# Mutating a helical minibinder against a DUF721 protein

The target was a DUF721 domain-containing protein, of which the sequence used here may represent a single domain. Its binding site was mostly helical, a stretch of nonpolar side chains interspersed with lysines and glutamates, with a strand at one edge.

Target sequence: MQHISRAIEKFLRKSGLEKGVAQQKALFVWSNVVGEKVAENTEAEKVDHGVLMVKTSTPAWRQELQLQKKDIIKKLNKELRKKVIKDIRFL

The binder had 66 residues and met this site with two helices.

Starting binder sequence: SLARKERNLRNLAAFKNRLMAEGKAFIRKELEREGASEEEIEEEKQAYQEQLNDKMRPYFEMIEAQ

Predicted structure:
């Protein structure tokens, strides 16, 4: 039988408290990861279940960034020091 | 920008509120199964609330400092 305090710690671990916080951090490290030119043409708006939602200024930027998506995700997770961003949705 | 900071704070608050609600529901479910009184349930929910606020405070402070 598990004491309630142990159950609470297990709940917090399973709920992904630290992963969820790291996901929210992706919003404010976006500019550093992608660089000034990309940042001027994008806006990271929110993270939902590991998916970073990024608004782009033009369809051309959206298409270009789709090609770089895998590399951007790798850089984001490296900057966050945790593999918490699963995908990016360019809007 | 200030708008981006406010959005980031709002998003983090929404995440905390979800964990708060889910954790309190979890606590009630577990303690009801063990036959705990309503008073015991409310005490543990309050302790959980304080613990979660403390754990998340540094993250709010980090965003505020930007």

All structures and effects described here were predicted by computation, and none was measured. At each step, a script introduced one or more mutations into the running best, and the variant was compared with that design. Mutation labels always refer to the binder.

## Step 1: F15H

F15H was predicted to be deleterious and was discarded. In binder helix 1, Phe15 had rested against the target's Leu17, Gly20 and Val21. With histidine there, the binder could not be placed reliably. The smaller, more polar ring was probably a poor match for this nonpolar patch.

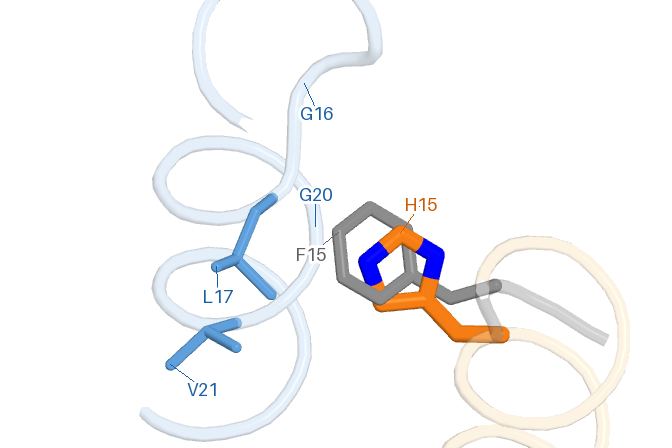
F15H near target Leu17, Gly20 and Val21, with the old side chain in gray, the new one in orange and target residues in blue. Throughout, dashed lines are the polar contacts of just the one model drawn; the text goes by what most predictions agree on, which may be fewer bonds.

## Step 2: N11H+I27W+E34L

The helix 1 combination N11H+I27W+E34L came out behind in the prediction and was dropped. Binder Ile27 had lain against target Ile8, whereas binder Asn11 and Glu34 had made only glancing contacts. Tryptophan may have been too bulky to replace the isoleucine, but the variant gave no dependable complex, and no single mutation could be blamed.

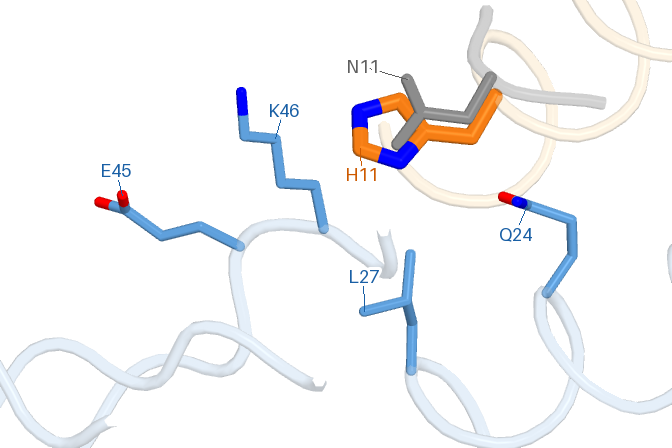
N11H with target Gln24, Leu27, Glu45 and Lys46.

## Step 3: L19K

L19K gave a better predicted binder, which became the running best. In helix 1, binder Lys19 kept the leucine's contact with target Leu17 and added a hydrogen bond to the backbone of target Ser15. Lysine plausibly suited this spot because its hydrocarbon stem can cover a nonpolar neighbor while its amino group reaches a carbonyl oxygen. Elsewhere, binder Phe26 gained contact with target Lys10 and binder Glu30 formed a salt bridge to it, although binder Tyr48 lost target Leu12.

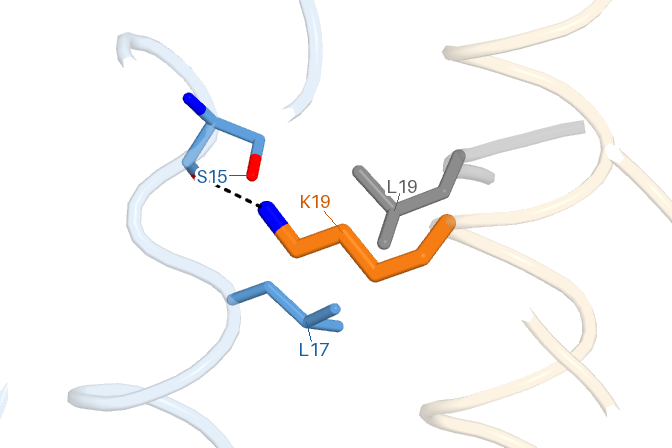
L19K beside target Ser15 and Leu17.

## Step 4: Q51F+M62E+A65K

Q51F+M62E+A65K was predicted to be beneficial, and all three helix 2 mutations were carried forward. In the running best, binder Gln51 had only grazed target Ile8 and Leu12; the phenylalanine settled against the latter, a natural pairing of nonpolar groups. Binder Glu62 retained the methionine's contact with target Phe28, and position 65 stayed out of steady contact.

Binder Lys55 also gained a salt bridge to target Glu18, while binder Tyr59 reached target Phe28 and binder Gln66 hydrogen-bonded to its backbone. The benefit could not be assigned to any one mutation.

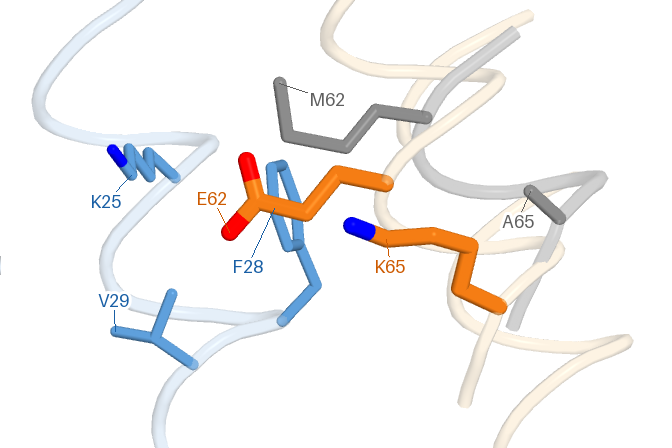
M62E and A65K with target Lys25, Phe28 and Val29.

## Step 5: F26V

The F26V variant was predicted to bind much more weakly and was rejected. From helix 1, binder Phe26 had spanned target Lys10, Phe11 and Lys14, but valine reached only Phe11. The binder's Leu12 and Tyr59 also lost target Gln24 and Phe28, respectively. A short, branched side chain apparently could not replace a ring broad enough to cover an aromatic neighbor and the flanking lysines.

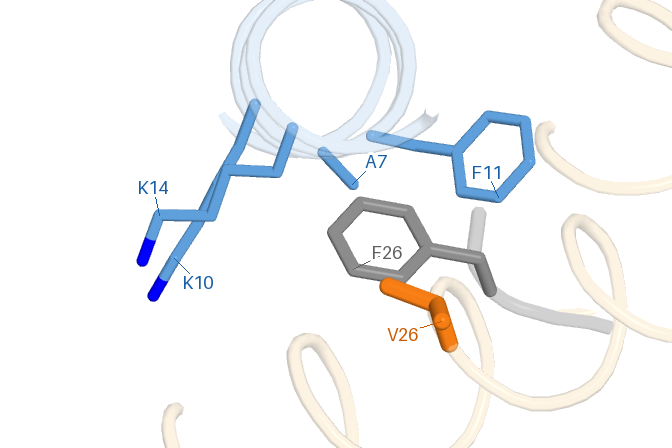
F26V among target Ala7, Lys10, Phe11 and Lys14.

## Step 6: F15W+Y48R+K55I

For F15W+Y48R+K55I the predicted effect was negative, so the running best stood. Binder Trp15 kept the phenylalanine's partners. In helix 2, binder Arg48 touched target Ile4 in place of the tyrosine's partners, Ile8 and Phe11. Binder Ile55 traded target Leu17 and the Glu18 salt bridge for Ile8 and Leu12. The binder as a whole shifted, and the new contacts seemingly did not compensate for those lost.

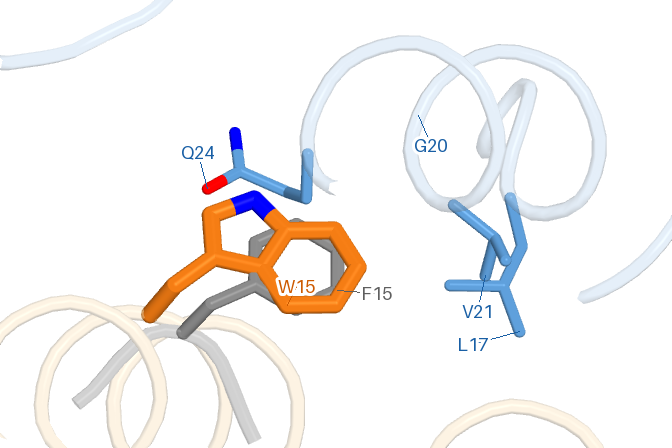
F15W with target Leu17, Gly20, Val21 and Gln24.

## Step 7: I63L

I63L made a poorer predicted binder and was not kept. Either side chain, near the end of helix 2, touched target Phe28, but with leucine the binder's Tyr59 lost its own contact there. Since the two amino acids differ only in branching, the result suggested that shape mattered around this ring.

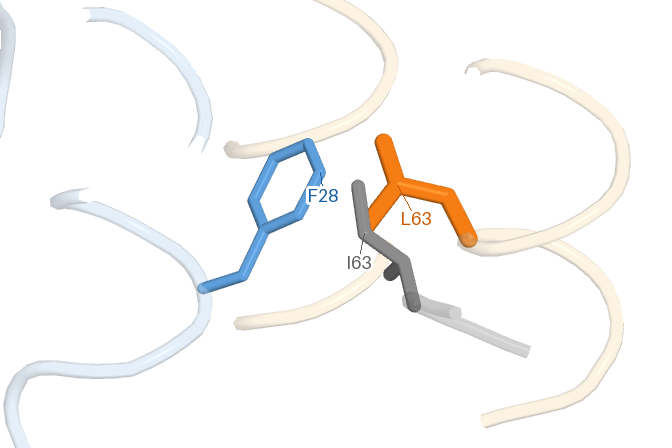
I63L beside target Phe28.

## Step 8: F15S+A47W+F51R

F15S+A47W+F51R came out far behind in the prediction and was abandoned. Binder Phe15 had covered the patch around target Gly20, binder Phe51 had met target Leu12, and binder Ala47 had brushed target Ile8. No trustworthy arrangement emerged for the variant. Replacing both rings with polar groups probably removed nonpolar packing, though the added tryptophan may also have interfered.

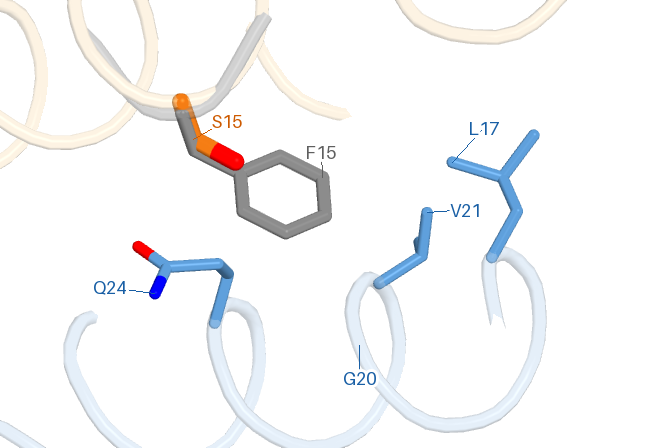
F15S, with the variant overlaid on the earlier design's pose, near target Leu17, Gly20, Val21 and Gln24.

## Step 9: R4D+N8Y+E50Q

R4D+N8Y+E50Q was predicted to be deleterious and was set aside. Early in helix 1, binder Asp4 exchanged the arginine's salt bridge with target Glu36 for hydrogen bonding to Ser31 and contact with Phe28. Binder Tyr8 extended beyond target Phe28 to Gln24 and Lys25, while position 50 made no lasting contact. Meanwhile, binder Lys55 lost target Leu17, and binder Tyr59 lost target Lys25 and Phe28. Gains along one helix may have come at the other's expense.

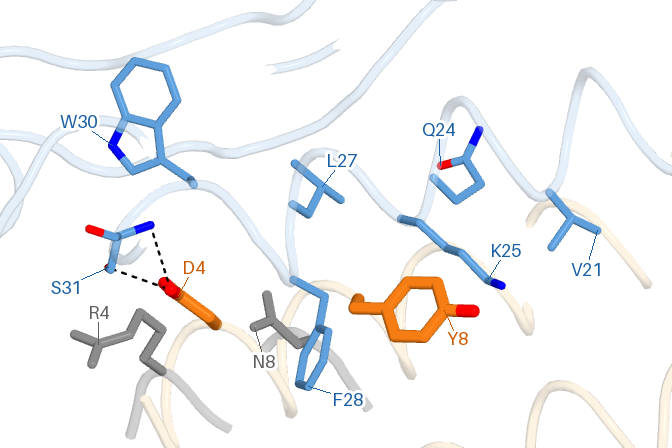
R4D and N8Y with target Gln24, Lys25, Phe28 and Ser31.

## Step 10: F15H+E44Y+E50R

The predicted effect of F15H+E44Y+E50R was strongly negative, and none of the mutations was retained. Binder Glu44 had leaned on target Ile8, and binder Glu50 had lacked a steady partner. The variant's placement was uncertain. F15H, already unfavorable alone, was a likely contributor.

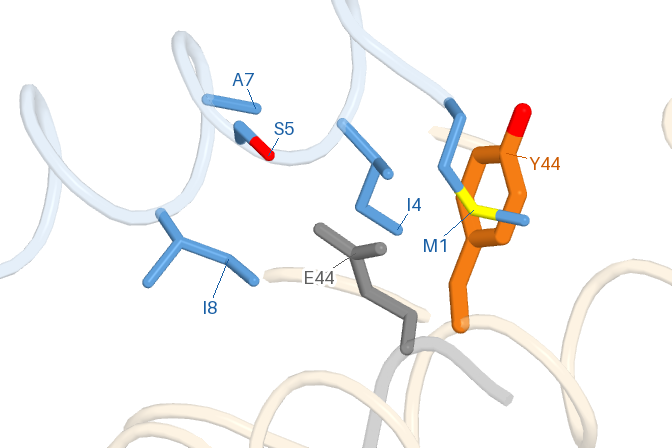
E44Y near target Ile4, Ser5, Ala7 and Ile8.

## Step 11: N8F

N8F produced a much poorer predicted binder and was discarded. Binder Phe8 touched target Leu27 as well as the asparagine's partner, Phe28. However, the binder's Tyr59 and Glu62 both lost target Phe28, and its Lys55 lost target Leu17. As in step 9, a ring at position 8 appeared to compete with helix 2.

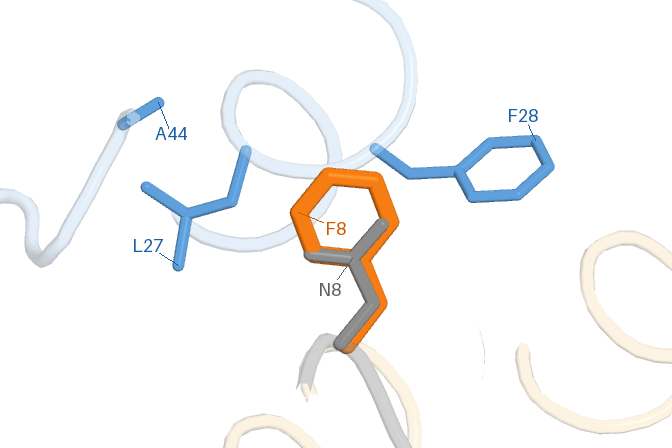
N8F with target Leu27, Phe28 and Ala44.

## Step 12: F15L+Y59F+E62Q

With F15L+Y59F+E62Q, the design was predicted to bind far more weakly, leaving the running best unchanged. Binder Leu15 no longer reached target Leu17, and binder Phe59 kept target Val21 and Lys25 but lost Phe28. Binder Gln62 still touched that ring but carried no charge. These mutations looked conservative, yet their costs may have accumulated.

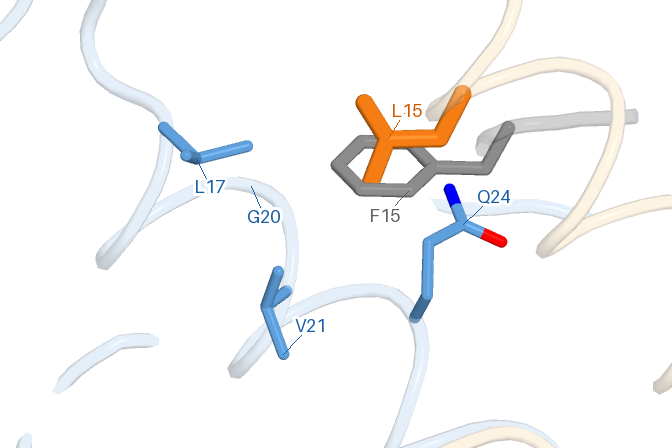
F15L among target Leu17, Gly20, Val21 and Gln24.

## Step 13: E22M

E22M came out behind in the prediction and was dropped. Glutamate and methionine at this helix 1 position both lay against target Phe11, so the more hydrophobic side chain gained no partner. Farther along the helix, binder Leu12 lost target Gln24. The local contacts did not explain the result.

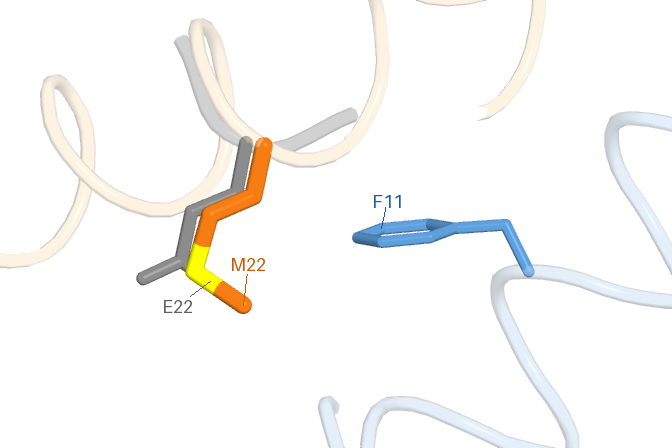
E22M beside target Phe11.

## Step 14: L12F+E22L+E62R

L12F+E22L+E62R was predicted to be strongly deleterious and was rejected. Binder Phe12 spread from target Gln24 onto Lys25 and Phe28, while binder Tyr59 lost the latter. Binder Leu22 stayed on target Phe11. Binder Arg62 left target Phe28 and brought a positive charge close to target Lys25. Both crowding and charge repulsion were plausible causes.

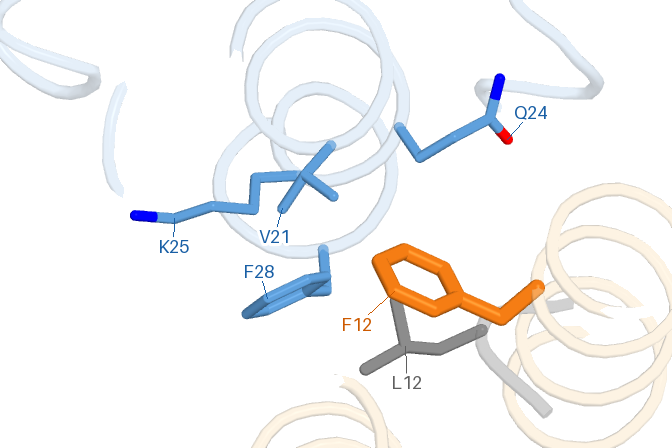
L12F with target Val21, Gln24, Lys25 and Phe28.

## Step 15: L12K

L12K had a large negative predicted effect and was not adopted. Binder Leu12 had rested on target Gln24, and with lysine no binding mode could be assigned with confidence. The position probably had little tolerance for a charge, which is costly to remove from water.

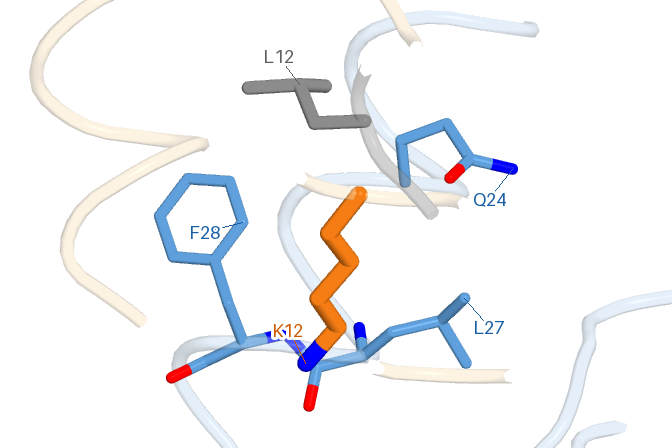
L12K, with the variant overlaid on the earlier design's pose, near target Gln24, Leu27 and Phe28.

## Step 16: N8M+F15S+E30D

N8M+F15S+E30D yielded a far poorer predicted binder, so the running best remained. Binder Met8 kept target Phe28, and binder Asp30 preserved the salt bridge to target Lys10 while losing Ala7. Binder Ser15 only skimmed target Gln24, and binder Lys55 lost target Leu17 and Glu18. Uncovering the nonpolar patch beneath position 15 was a likely cause, though it was not isolated.

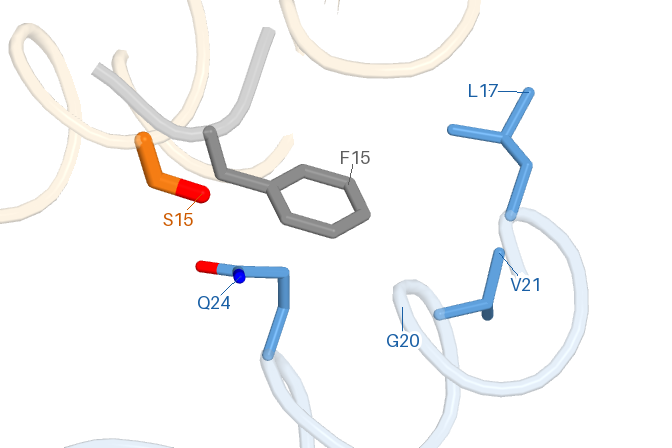
F15S with target Leu17, Gly20, Val21 and Gln24.

## Step 17: N11R

The N11R variant was predicted to bind much more tightly and became the running best. In helix 1, binder Asn11 had scarcely reached target Gln24 and Glu45. Arginine lay against target Leu27 and hydrogen-bonded to the backbone of Ala44 in the target's strand. Its length probably allowed both interactions, with the stem supplying nonpolar contact and the guanidinium group donating the hydrogen bond.

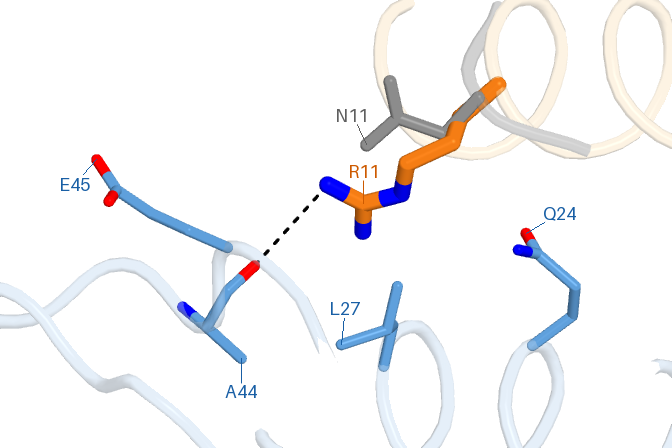
N11R among target Gln24, Leu27, Ala44 and Glu45.

## Step 18: E44D

E44D was predicted to be roughly neutral and was not carried forward. Binder Glu44 had hydrogen-bonded to target Ser5 and touched Ile8, whereas the shorter aspartate only grazed them. These contacts at the edge of the site apparently contributed little.

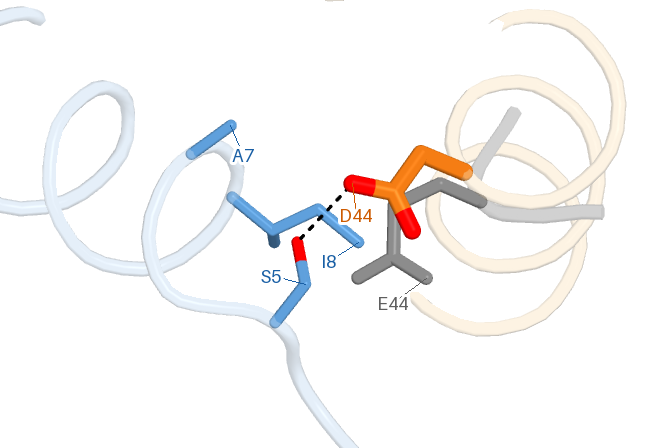
E44D near target Ser5, Ala7 and Ile8.

## The resulting design

The overall best design carried N11R+L19K+Q51F+M62E+A65K. It came out far ahead of the starting binder in the prediction, and its interface was modelled with confidence.

Final binder sequence: SLARKERNLRRLAAFKNRKMAEGKAFIRKELEREGASEEEIEEEKQAYQEFLNDKMRPYFEEIEKQ

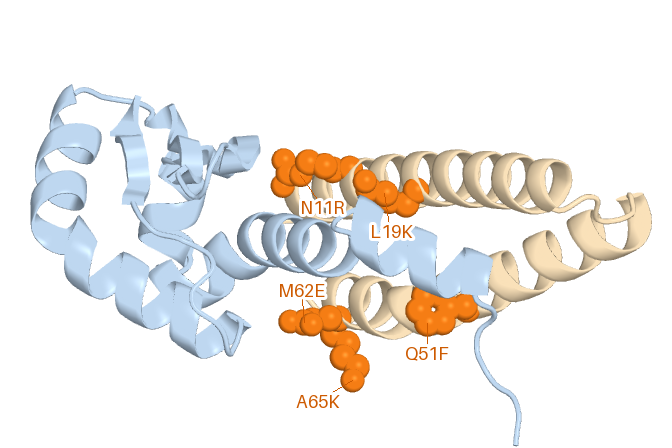
The final complex, with the target in pale blue, the binder in pale orange and the side chains that differ from the start as orange spheres.

## What this target wants from a binder

The predictions favored aromatic side chains along the target's helical surface. The clearest cases were binder Phe15 over target Leu17, Gly20 and Val21, and binder Phe26 against target Phe11. The binder's Tyr48, Phe51 and Tyr59 extended this packing, although none was varied alone. Around target Gln24 and Phe28, the preferred binder residues were a small Asn8, an aliphatic Leu12 and a β-branched Ile63.

Long, basic side chains were favored where they could cover a target leucine and reach toward backbone, as with binder Arg11 and Lys19, although the latter's hydrogen bond was absent from the final model. In that model, salt bridges joined the binder's Arg4, Arg7, Glu30, Lys55 and Glu62 to the target's Glu36, Glu43, Lys10, Glu18 and Lys25, respectively.

On the binder, the predictions argued against smaller or polar replacements for Phe15, a short side chain at position 26, a ring at position 8, lysine at position 12 and nonpolar replacements for Glu22. Less certainly, they disfavored a positive charge at position 62. Added bulk tended to be unfavorable when it came with the loss of helix 2 contacts around target Phe28.